# Nanobody design review: a Bathyarchaeota Toprim domain-containing protein

A tryptophan on a helix is the landmark of this site on the target, a Toprim domain-containing protein from a Candidatus Bathyarchaeota archaeon. All structures and binding effects here are computed, not measured.

Target sequence: MNSSIRRKLEEIEKTIRKLISQSESGVPIIVEGRRDEVALRRLKIQGEIICLKARGDSFHDFTWNLTGDREVAVLTDFDREGTYLAARLVDELTHMKVKADITAWKRLKALCRPDVRAVEELAEYVERLRRESASD

Starting nanobody: EVQLVESGGRLVRTGGSLRLSCAASGRTSSIITMGWFRQAPGKEREVVAAIRWDDGNTWHADFVKGRFTISRDNAKNTVYLQMNSLKPEDTAVYYCAAVLKKIRSRSFDYWGQGTQVTVSS

In silico complex, binder last:
């Protein structure tokens, strides 16, 4: 019948489809770097992706540039530093009246750790699970 | 294509008040947020206050809460910073800044030249 791998993959795919829909509606996605962006593009996310570490901006200057948005989605890495960054983004953006949505981040972290520690690894992981679930 | 011109910075005594103005010109229909930063010598630039253009919601940094108020003139593309109960530690160059809609990146900020505020004891 269904394997635990197929069930996990279904939940990951569902989460990614929600992100795709959210991105298509104009919600930008915040990642740590360019490699994370490349991984999300492989997963068919086509909307705006903003790299936290791209320009050497201070954290405060970075969040300033988000004050014009009503909502952003946060997808930092799943390690200790990425968790700290996500919490800090939520705190600062809430003060600036910008909704910082971490729903997908929480879900993917729960489903993909410890095998995935960074968003940049996500596309290859999903492709591997697809191959494993297809080989019944 | 947005120009920002600050005015109103000057020398004031501790406890005094001052009002800064920032006029925006050019493609102002693209503005989504305006606000104020300050930078004192040897310190990092810090956000003082901001106002979102579409709904008028405001935000003030904790270190100025209750003393400074950001506002705007709806008929003009102008923001103000009312600064009351000024302290020597408020001495800084104050910059007006705007965030505009951008195609690829949000790092394209518009900044004024800055206006000096000096608070003497």
């Amino acid at each position: 019948m269904n394997s635990s791998i197929r069930r996990k993959l279904e939940e990951i795919e569902k989460t990614i489809r929600k992100l795709i829909s959210q991105s298509e509606s104009g919600v930008p996605i915040i990642v740590e770097g360019r490699r994370d962006e490349v991984a999300l593009r492989r997963l068919k996310i086509q909307g705006e992706i903003i790299c936290l570490k791209a320009r050497g901006d201070s954290f405060h200057d970075f969040t300033w540039n988000l004050t014009g948005d009503r909502e952003v989605a946060v997808l930092t890495d799943f390690d200790r530093e990425g968790t700290y960054l996500a919490a800090r983004l939520v705190d600062e953006l809430t003060h600036m009246k910008v909704k910082a949505d971490i729903t997908a981040w929480k879900r993917l972290k729960a489903l993909c750790r410890p095998d995935v520690r960074a968003v940049e690894e996500l596309a290859e992981y999903v492709e591997r699970l697809r191959r494993e679930s297809a080989s019944d | 294509e947005v120009q920002l011109v600050e005015s109103g910075g000057r020398l004031v005594r501790t406890g005094g008040s001052l009002r800064l103005s920032c006029a925006a010109s050019g493609r102002t229909s693209s503005i989504i947020t305006m606000g104020w930063f300050r930078q004192a010598p040897g310190k990092e630039r810090e956000v003082v206050a901001a106002i979102r253009w579409d709904d008028g919601n405001t935000w003030h940094a904790d270190f100025v809460k209750g003393r400074f108020t950001i506002s705007r003139d709806n008929a003009k593309n102008t923001v103000y910073l009312q600064m009351n109960s000024l302290k020597p530690e408020d001495t800084a160059v104050y910059y007006c800044a705007a965030v505009l809609k951008k195609i690829r990146s949000r790092s394209f900020d518009y900044w004024g030249q800055g206006t000096q505020v000096t608070v003497s004891s």

Numbering runs sequentially along each chain, not by antibody convention. The target's tryptophan, W64, meets binder residues T33, F37, V47, A50, A97 and V99. Each candidate is compared with the template, the best design so far, beginning with this nanobody.

## Candidate 1

Predicted binding after R52D and R104K is sharply reduced. In the template, CDR2's R52 hydrogen-bonds to the target backbone at T67 and K97, while CDR3's R104 only grazes target E48. The candidate cannot be placed reliably, but a short, acidic aspartate is unlikely to reproduce those bonds. The template stays.

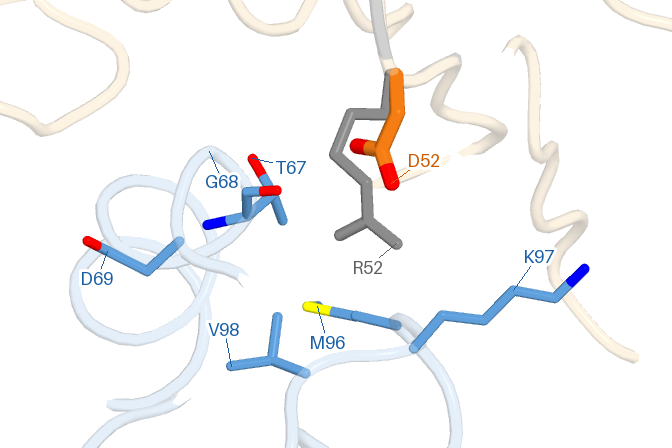
R52D overlaid on the template's pose near target T67 and K97, with the old side chain gray, the new orange and target residues blue. Throughout, dashed lines are the polar contacts of just the one model drawn; some don't hold up in repeat predictions, and the text doesn't count them.

## Candidate 2

Next to the template, the R52I and S105D candidate is predicted to bind far worse. S105 in CDR3 only brushes target R55, so suspicion falls on isoleucine, whose side chain cannot make R52's hydrogen bonds. Without a dependable pose, that remains an inference. Neither mutation is kept.

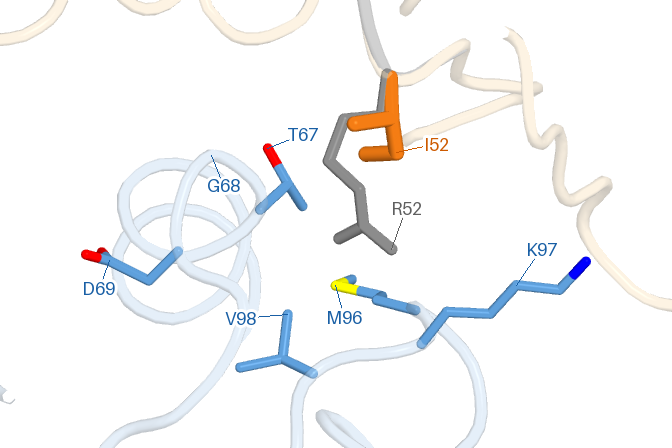
R52I overlaid on the template's pose, beside target T67, D69 and K97.

## Candidate 3

For T33P, N57R and L100G, the computed verdict is a severely impaired binder. N57 and L100 have no steady target contact, whereas CDR1's T33 rests against target W64 and T67 and hydrogen-bonds to the latter. Proline lacks both the hydroxyl and the backbone NH, a plausible cost, though no trustworthy pose emerges. The template stands.

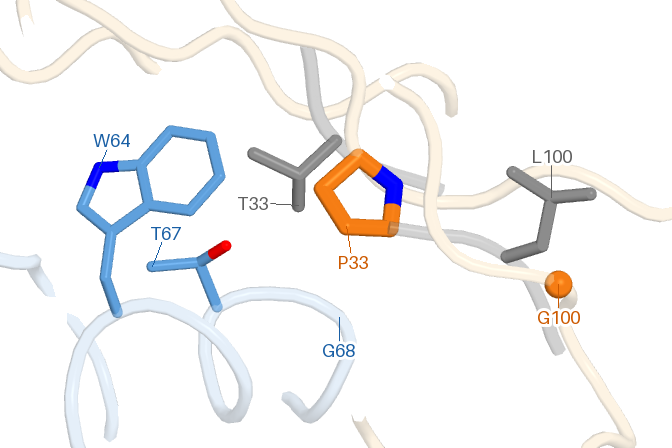
T33P and L100G with target W64, T67 and G68.

## Candidate 4

With R52L, R104K and R106Q in place, the binder is predicted to underperform the template. Leucine cannot supply R52's hydrogen bonds, and glutamine lacks the charge that pairs CDR3's R106 with target E48 and D69. The pose is uncertain and the effects inseparable. All three are dropped.

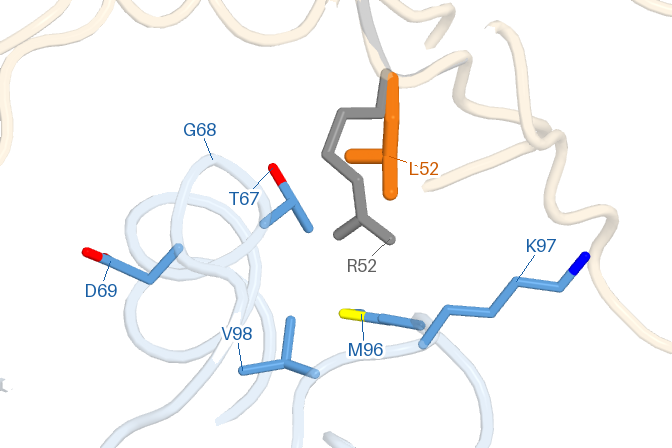
R52L overlaid on the template's pose, near target T67, M96 and K97.

## Candidate 5

A98M and D109S, both in CDR3, enhance predicted affinity. D109 only skims target W64 and N65, but the smaller, neutral serine hydrogen-bonds to N65. Position 98 stays marginal to W64. The new bond may explain the gain, although other contacts change too: binder F37 reaches target H60, while binder T33 loses its bond to the T67 backbone. This candidate becomes the template.

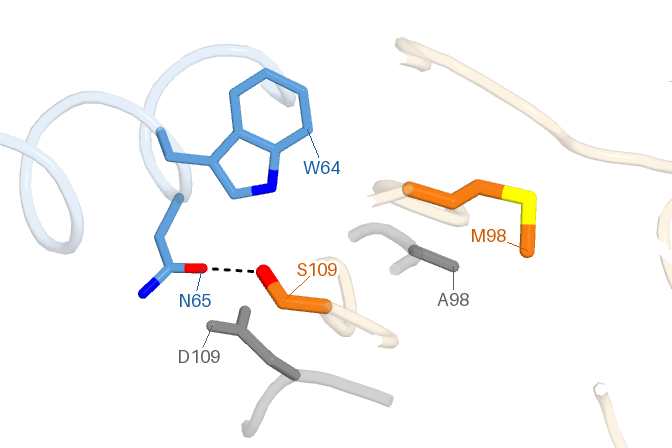
D109S and A98M beside target W64 and N65.

## Candidate 6

The T33S and W59S candidate looks like a step backward in the predictions. In the template, T33 contacts target W64 and T67, and CDR2's W59 lies against target H95 and M96. Serines offer less packing surface, which may be the cost, but the new pose is unresolved. Neither is kept.

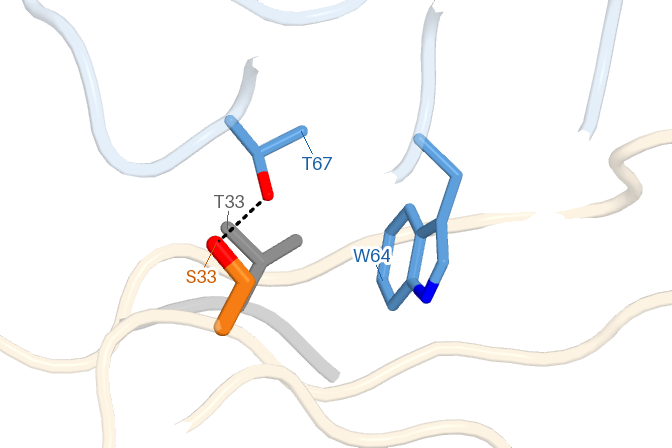
T33S with target W64 and T67.

## Candidate 7

Predicted binding after I32A, N57T and R106G is greatly improved. A32 and T57 preserve packing against target G68 and K97, respectively. Glycine gives up R106's salt bridge to target E48 and its contact with target I50. Meanwhile, binder T33 regains its bond to the target's T67 backbone, and R52 adds one to the D69 backbone. Trimming bulky side chains may let the loops settle, though no mutation can be credited alone. All three enter the template.

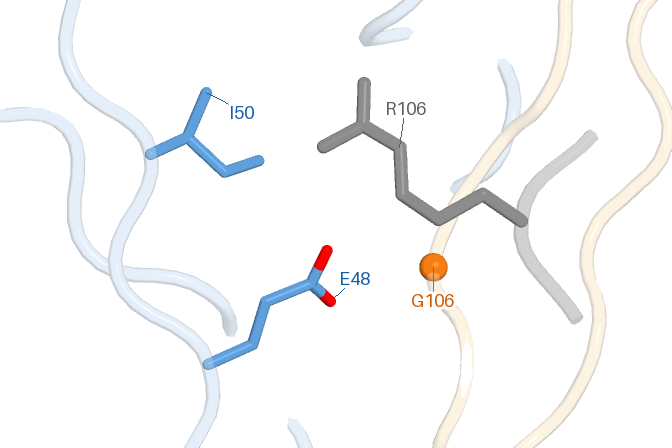
R106G near target E48 and I50.

## Candidate 8

Against the new template, the S107G and F108S candidate is expected to bind far worse. S107 packs against target N65 and hydrogen-bonds to it through its own backbone; glycine keeps only a glancing contact. Position 108 is peripheral either way. Binder K101 also loses its salt bridge to target E48, suggesting a loosened CDR3. The template is unchanged.

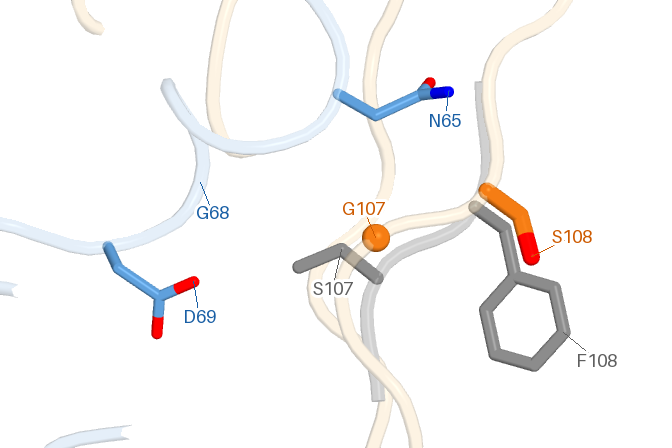
S107G and F108S with target N65, G68 and D69.

## Candidate 9

The computed verdict on T33V, R52W and M98A is an impaired binder. Valine keeps T33's packing against target W64 and T67 but, lacking a hydroxyl, loses the hydrogen bonds. Tryptophan retains the bond to the target's T67 backbone and adds packing against M96 and K97, but drops the D69 bond. Binder position 98 remains marginal. Lost polar contacts may outweigh the extra packing, and the template stays.

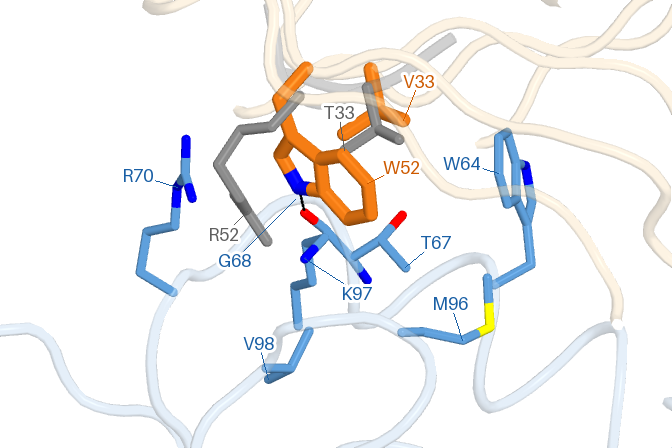
R52W and T33V among target W64, T67, R70 and M96.

## Candidate 10

Carrying K101A and G106R, the binder falls far short of the template in predicted affinity. CDR3's K101 forms salt bridges with target E48 and D69 and lies across G68. Alanine has neither the reach nor the charge, and the restored R106 finds no steady contact to compensate. Both are discarded.

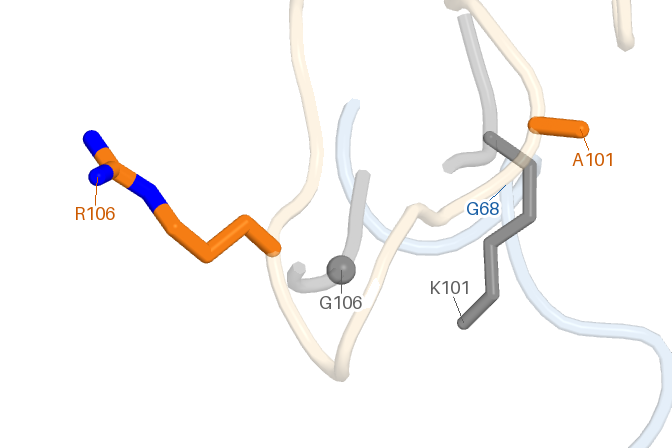
K101A and G106R near target G68, with the template overlaid on the new pose.

## Candidate 11

R52V and W59V greatly diminish modelled affinity. The valines touch target K97 and M96, respectively, but the hydrogen bonds to the target backbone at T67, D69 and H95 disappear. Valine is probably too short to cover this surface. New salt bridges from binder K102 to target E48 and D69 do not rescue the candidate, and the template holds.

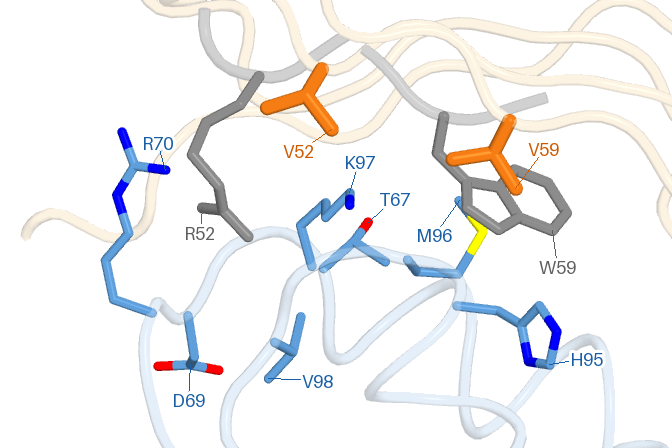
R52V and W59V with target T67, D69, H95 and M96.

## Candidate 12

The R52Y and W59F candidate looks like an improvement in the predictions. Tyrosine packs against target T67 and R70 and hydrogen-bonds to the M96 backbone, replacing arginine's bonds and plausibly relieving repulsion from R70. Phenylalanine gives up W59's bond to target H95 but covers T67, M96 and K97. The backbones of binder T58 and H60 gain bonds to target K97 and H95. The pair joins the template, their separate contributions unknown.

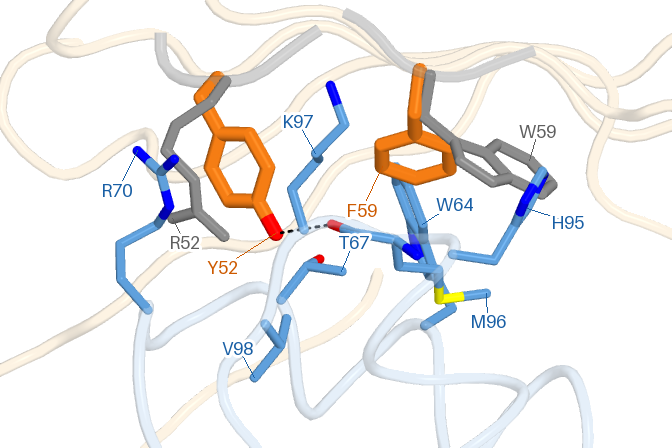
R52Y and W59F with target T67, R70, H95, M96 and K97.

## Candidate 13

Computed binding after M34G and V99L is much reduced. Leucine extends V99's packing from target W64 to N65 and T67, yet binder K101 loses its salt bridge to target E48. Position 34 hardly meets the target either way, but usually faces a nanobody's core, so glycine may unsettle CDR1. Leucine may also crowd the interface. Neither is kept.

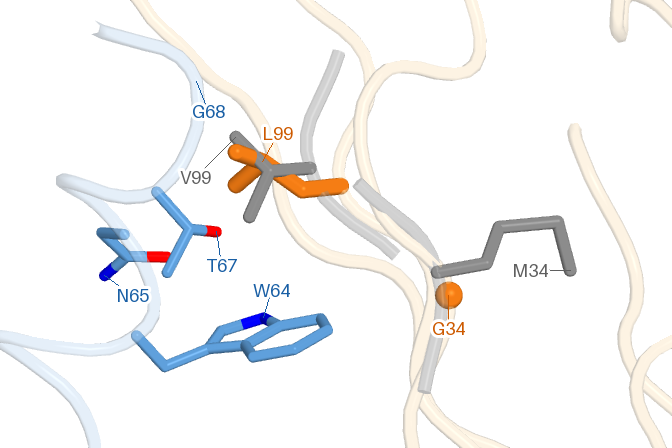
V99L and M34G beside target W64, N65 and T67.

## Candidate 14

Compared with the template, the K101I, F108R and S109R candidate is predicted to bind far worse. Isoleucine forfeits K101's salt bridges to target E48 and D69, and position 108 stays peripheral. R109 trades serine's bond to target N65 for contacts with D57, D61 and W64, while binder S107 loses its own N65 bond. The new contacts apparently cannot repay these losses, and the template remains.

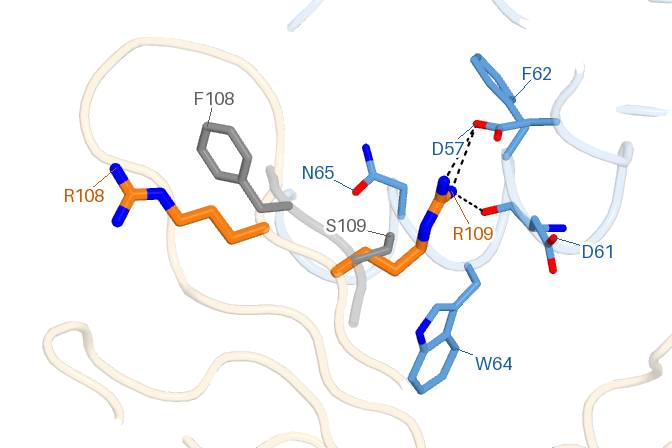
S109R and F108R with target D57, D61, W64 and N65.

## Candidate 15

For Y52F and D55N, the computed verdict is a roughly equivalent binder. Phenylalanine loses tyrosine's bond to target M96 but still packs against T67 and R70, adding K97 and V98. Asparagine gives up D55's salt bridge to target R70. Both polar contacts seem dispensable here, perhaps because the ring remains and binder D54 still pairs with R70. The template is retained.

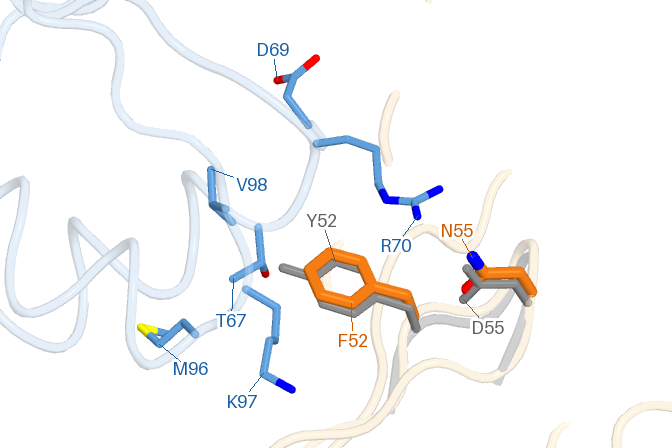
Y52F and D55N near target T67, R70, M96 and V98.

## Candidate 16

With A50R and D54T in place, the binder is predicted to trail the template badly. CDR2's small A50 sits against target W64. Arginine keeps that contact but also takes over the T67 packing and M96 backbone bond from binder Y52, which suggests crowding. Threonine removes D54's salt bridge to target R70, so either mutation could be responsible. Both are dropped.

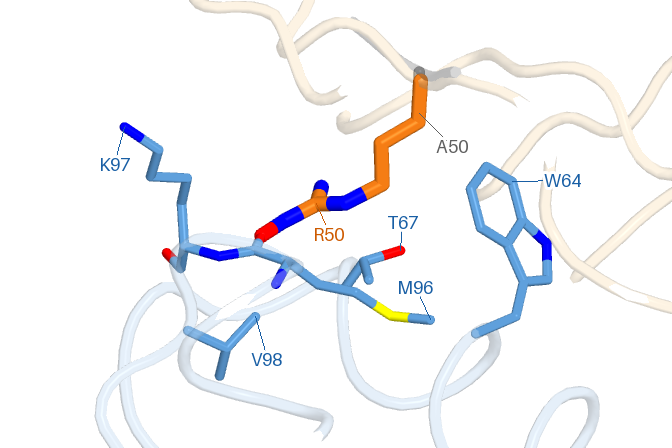
A50R with target W64, T67 and M96.

## Candidate 17

A50H and Y52G sharply diminish predicted affinity. Histidine adds target M96 to alanine's W64 contact, but glycine keeps none of tyrosine's hold on target T67, R70 and M96, and the pose shifts. Added bulk at 50, the missing ring at 52, or both may be the cause. The template stands.

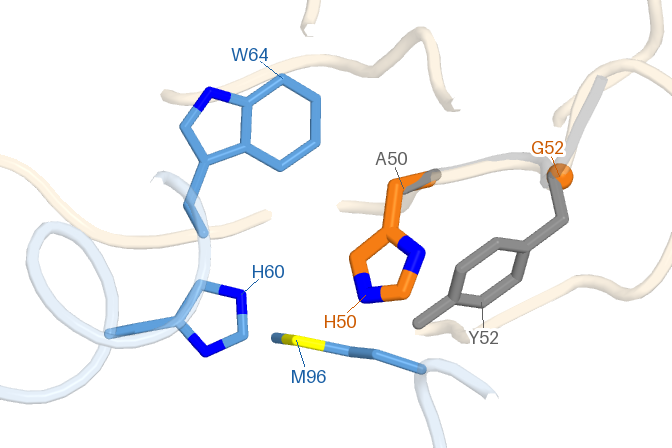
Y52G and A50H near target H60, W64 and M96, with the template overlaid on the new pose.

## The best design and what the target favors

Candidate 12 is best overall and is predicted to bind far better than the starting nanobody. It carries I32A, R52Y, N57T, W59F, A98M, R106G and D109S, and its interface is modelled with confidence.

Final sequence: EVQLVESGGRLVRTGGSLRLSCAASGRTSSIATMGWFRQAPGKEREVVAAIYWDDGTTFHADFVKGRFTISRDNAKNTVYLQMNSLKPEDTAVYYCAMVLKKIRSGSFSYWGQGTQVTVSS

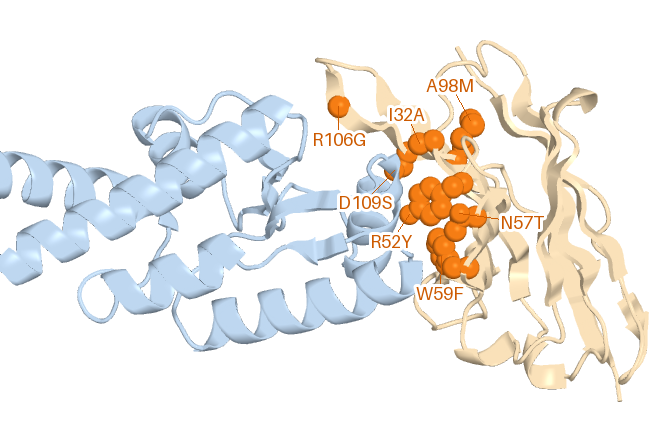
The final complex, with the target pale blue, the binder pale orange and side chains that differ from the start as orange spheres.

Because every candidate combines mutations, preferences at single positions are inferences. Around target W64, the predictions favor a largely nonpolar cradle of binder T33, F37, A50, A97, V99 and W111, with threonine's hydroxyl also bonding to target T67. The surface formed by target T67, R70, M96 and K97 suits aromatic rings: tyrosine or phenylalanine at binder position 52, and phenylalanine at 59.

At the rim, the predictions favor complementary charges, with binder K101 facing target E48 and D69, and binder D54 facing target R70. Serines at binder positions 107 and 109 engage target N65, while small residues suffice at 32 and 106. The changes to avoid are aliphatic or very small residues at 52 and 59, added bulk at 50, loss of the charge at 101 and, less certainly, glycine at 34 or 107.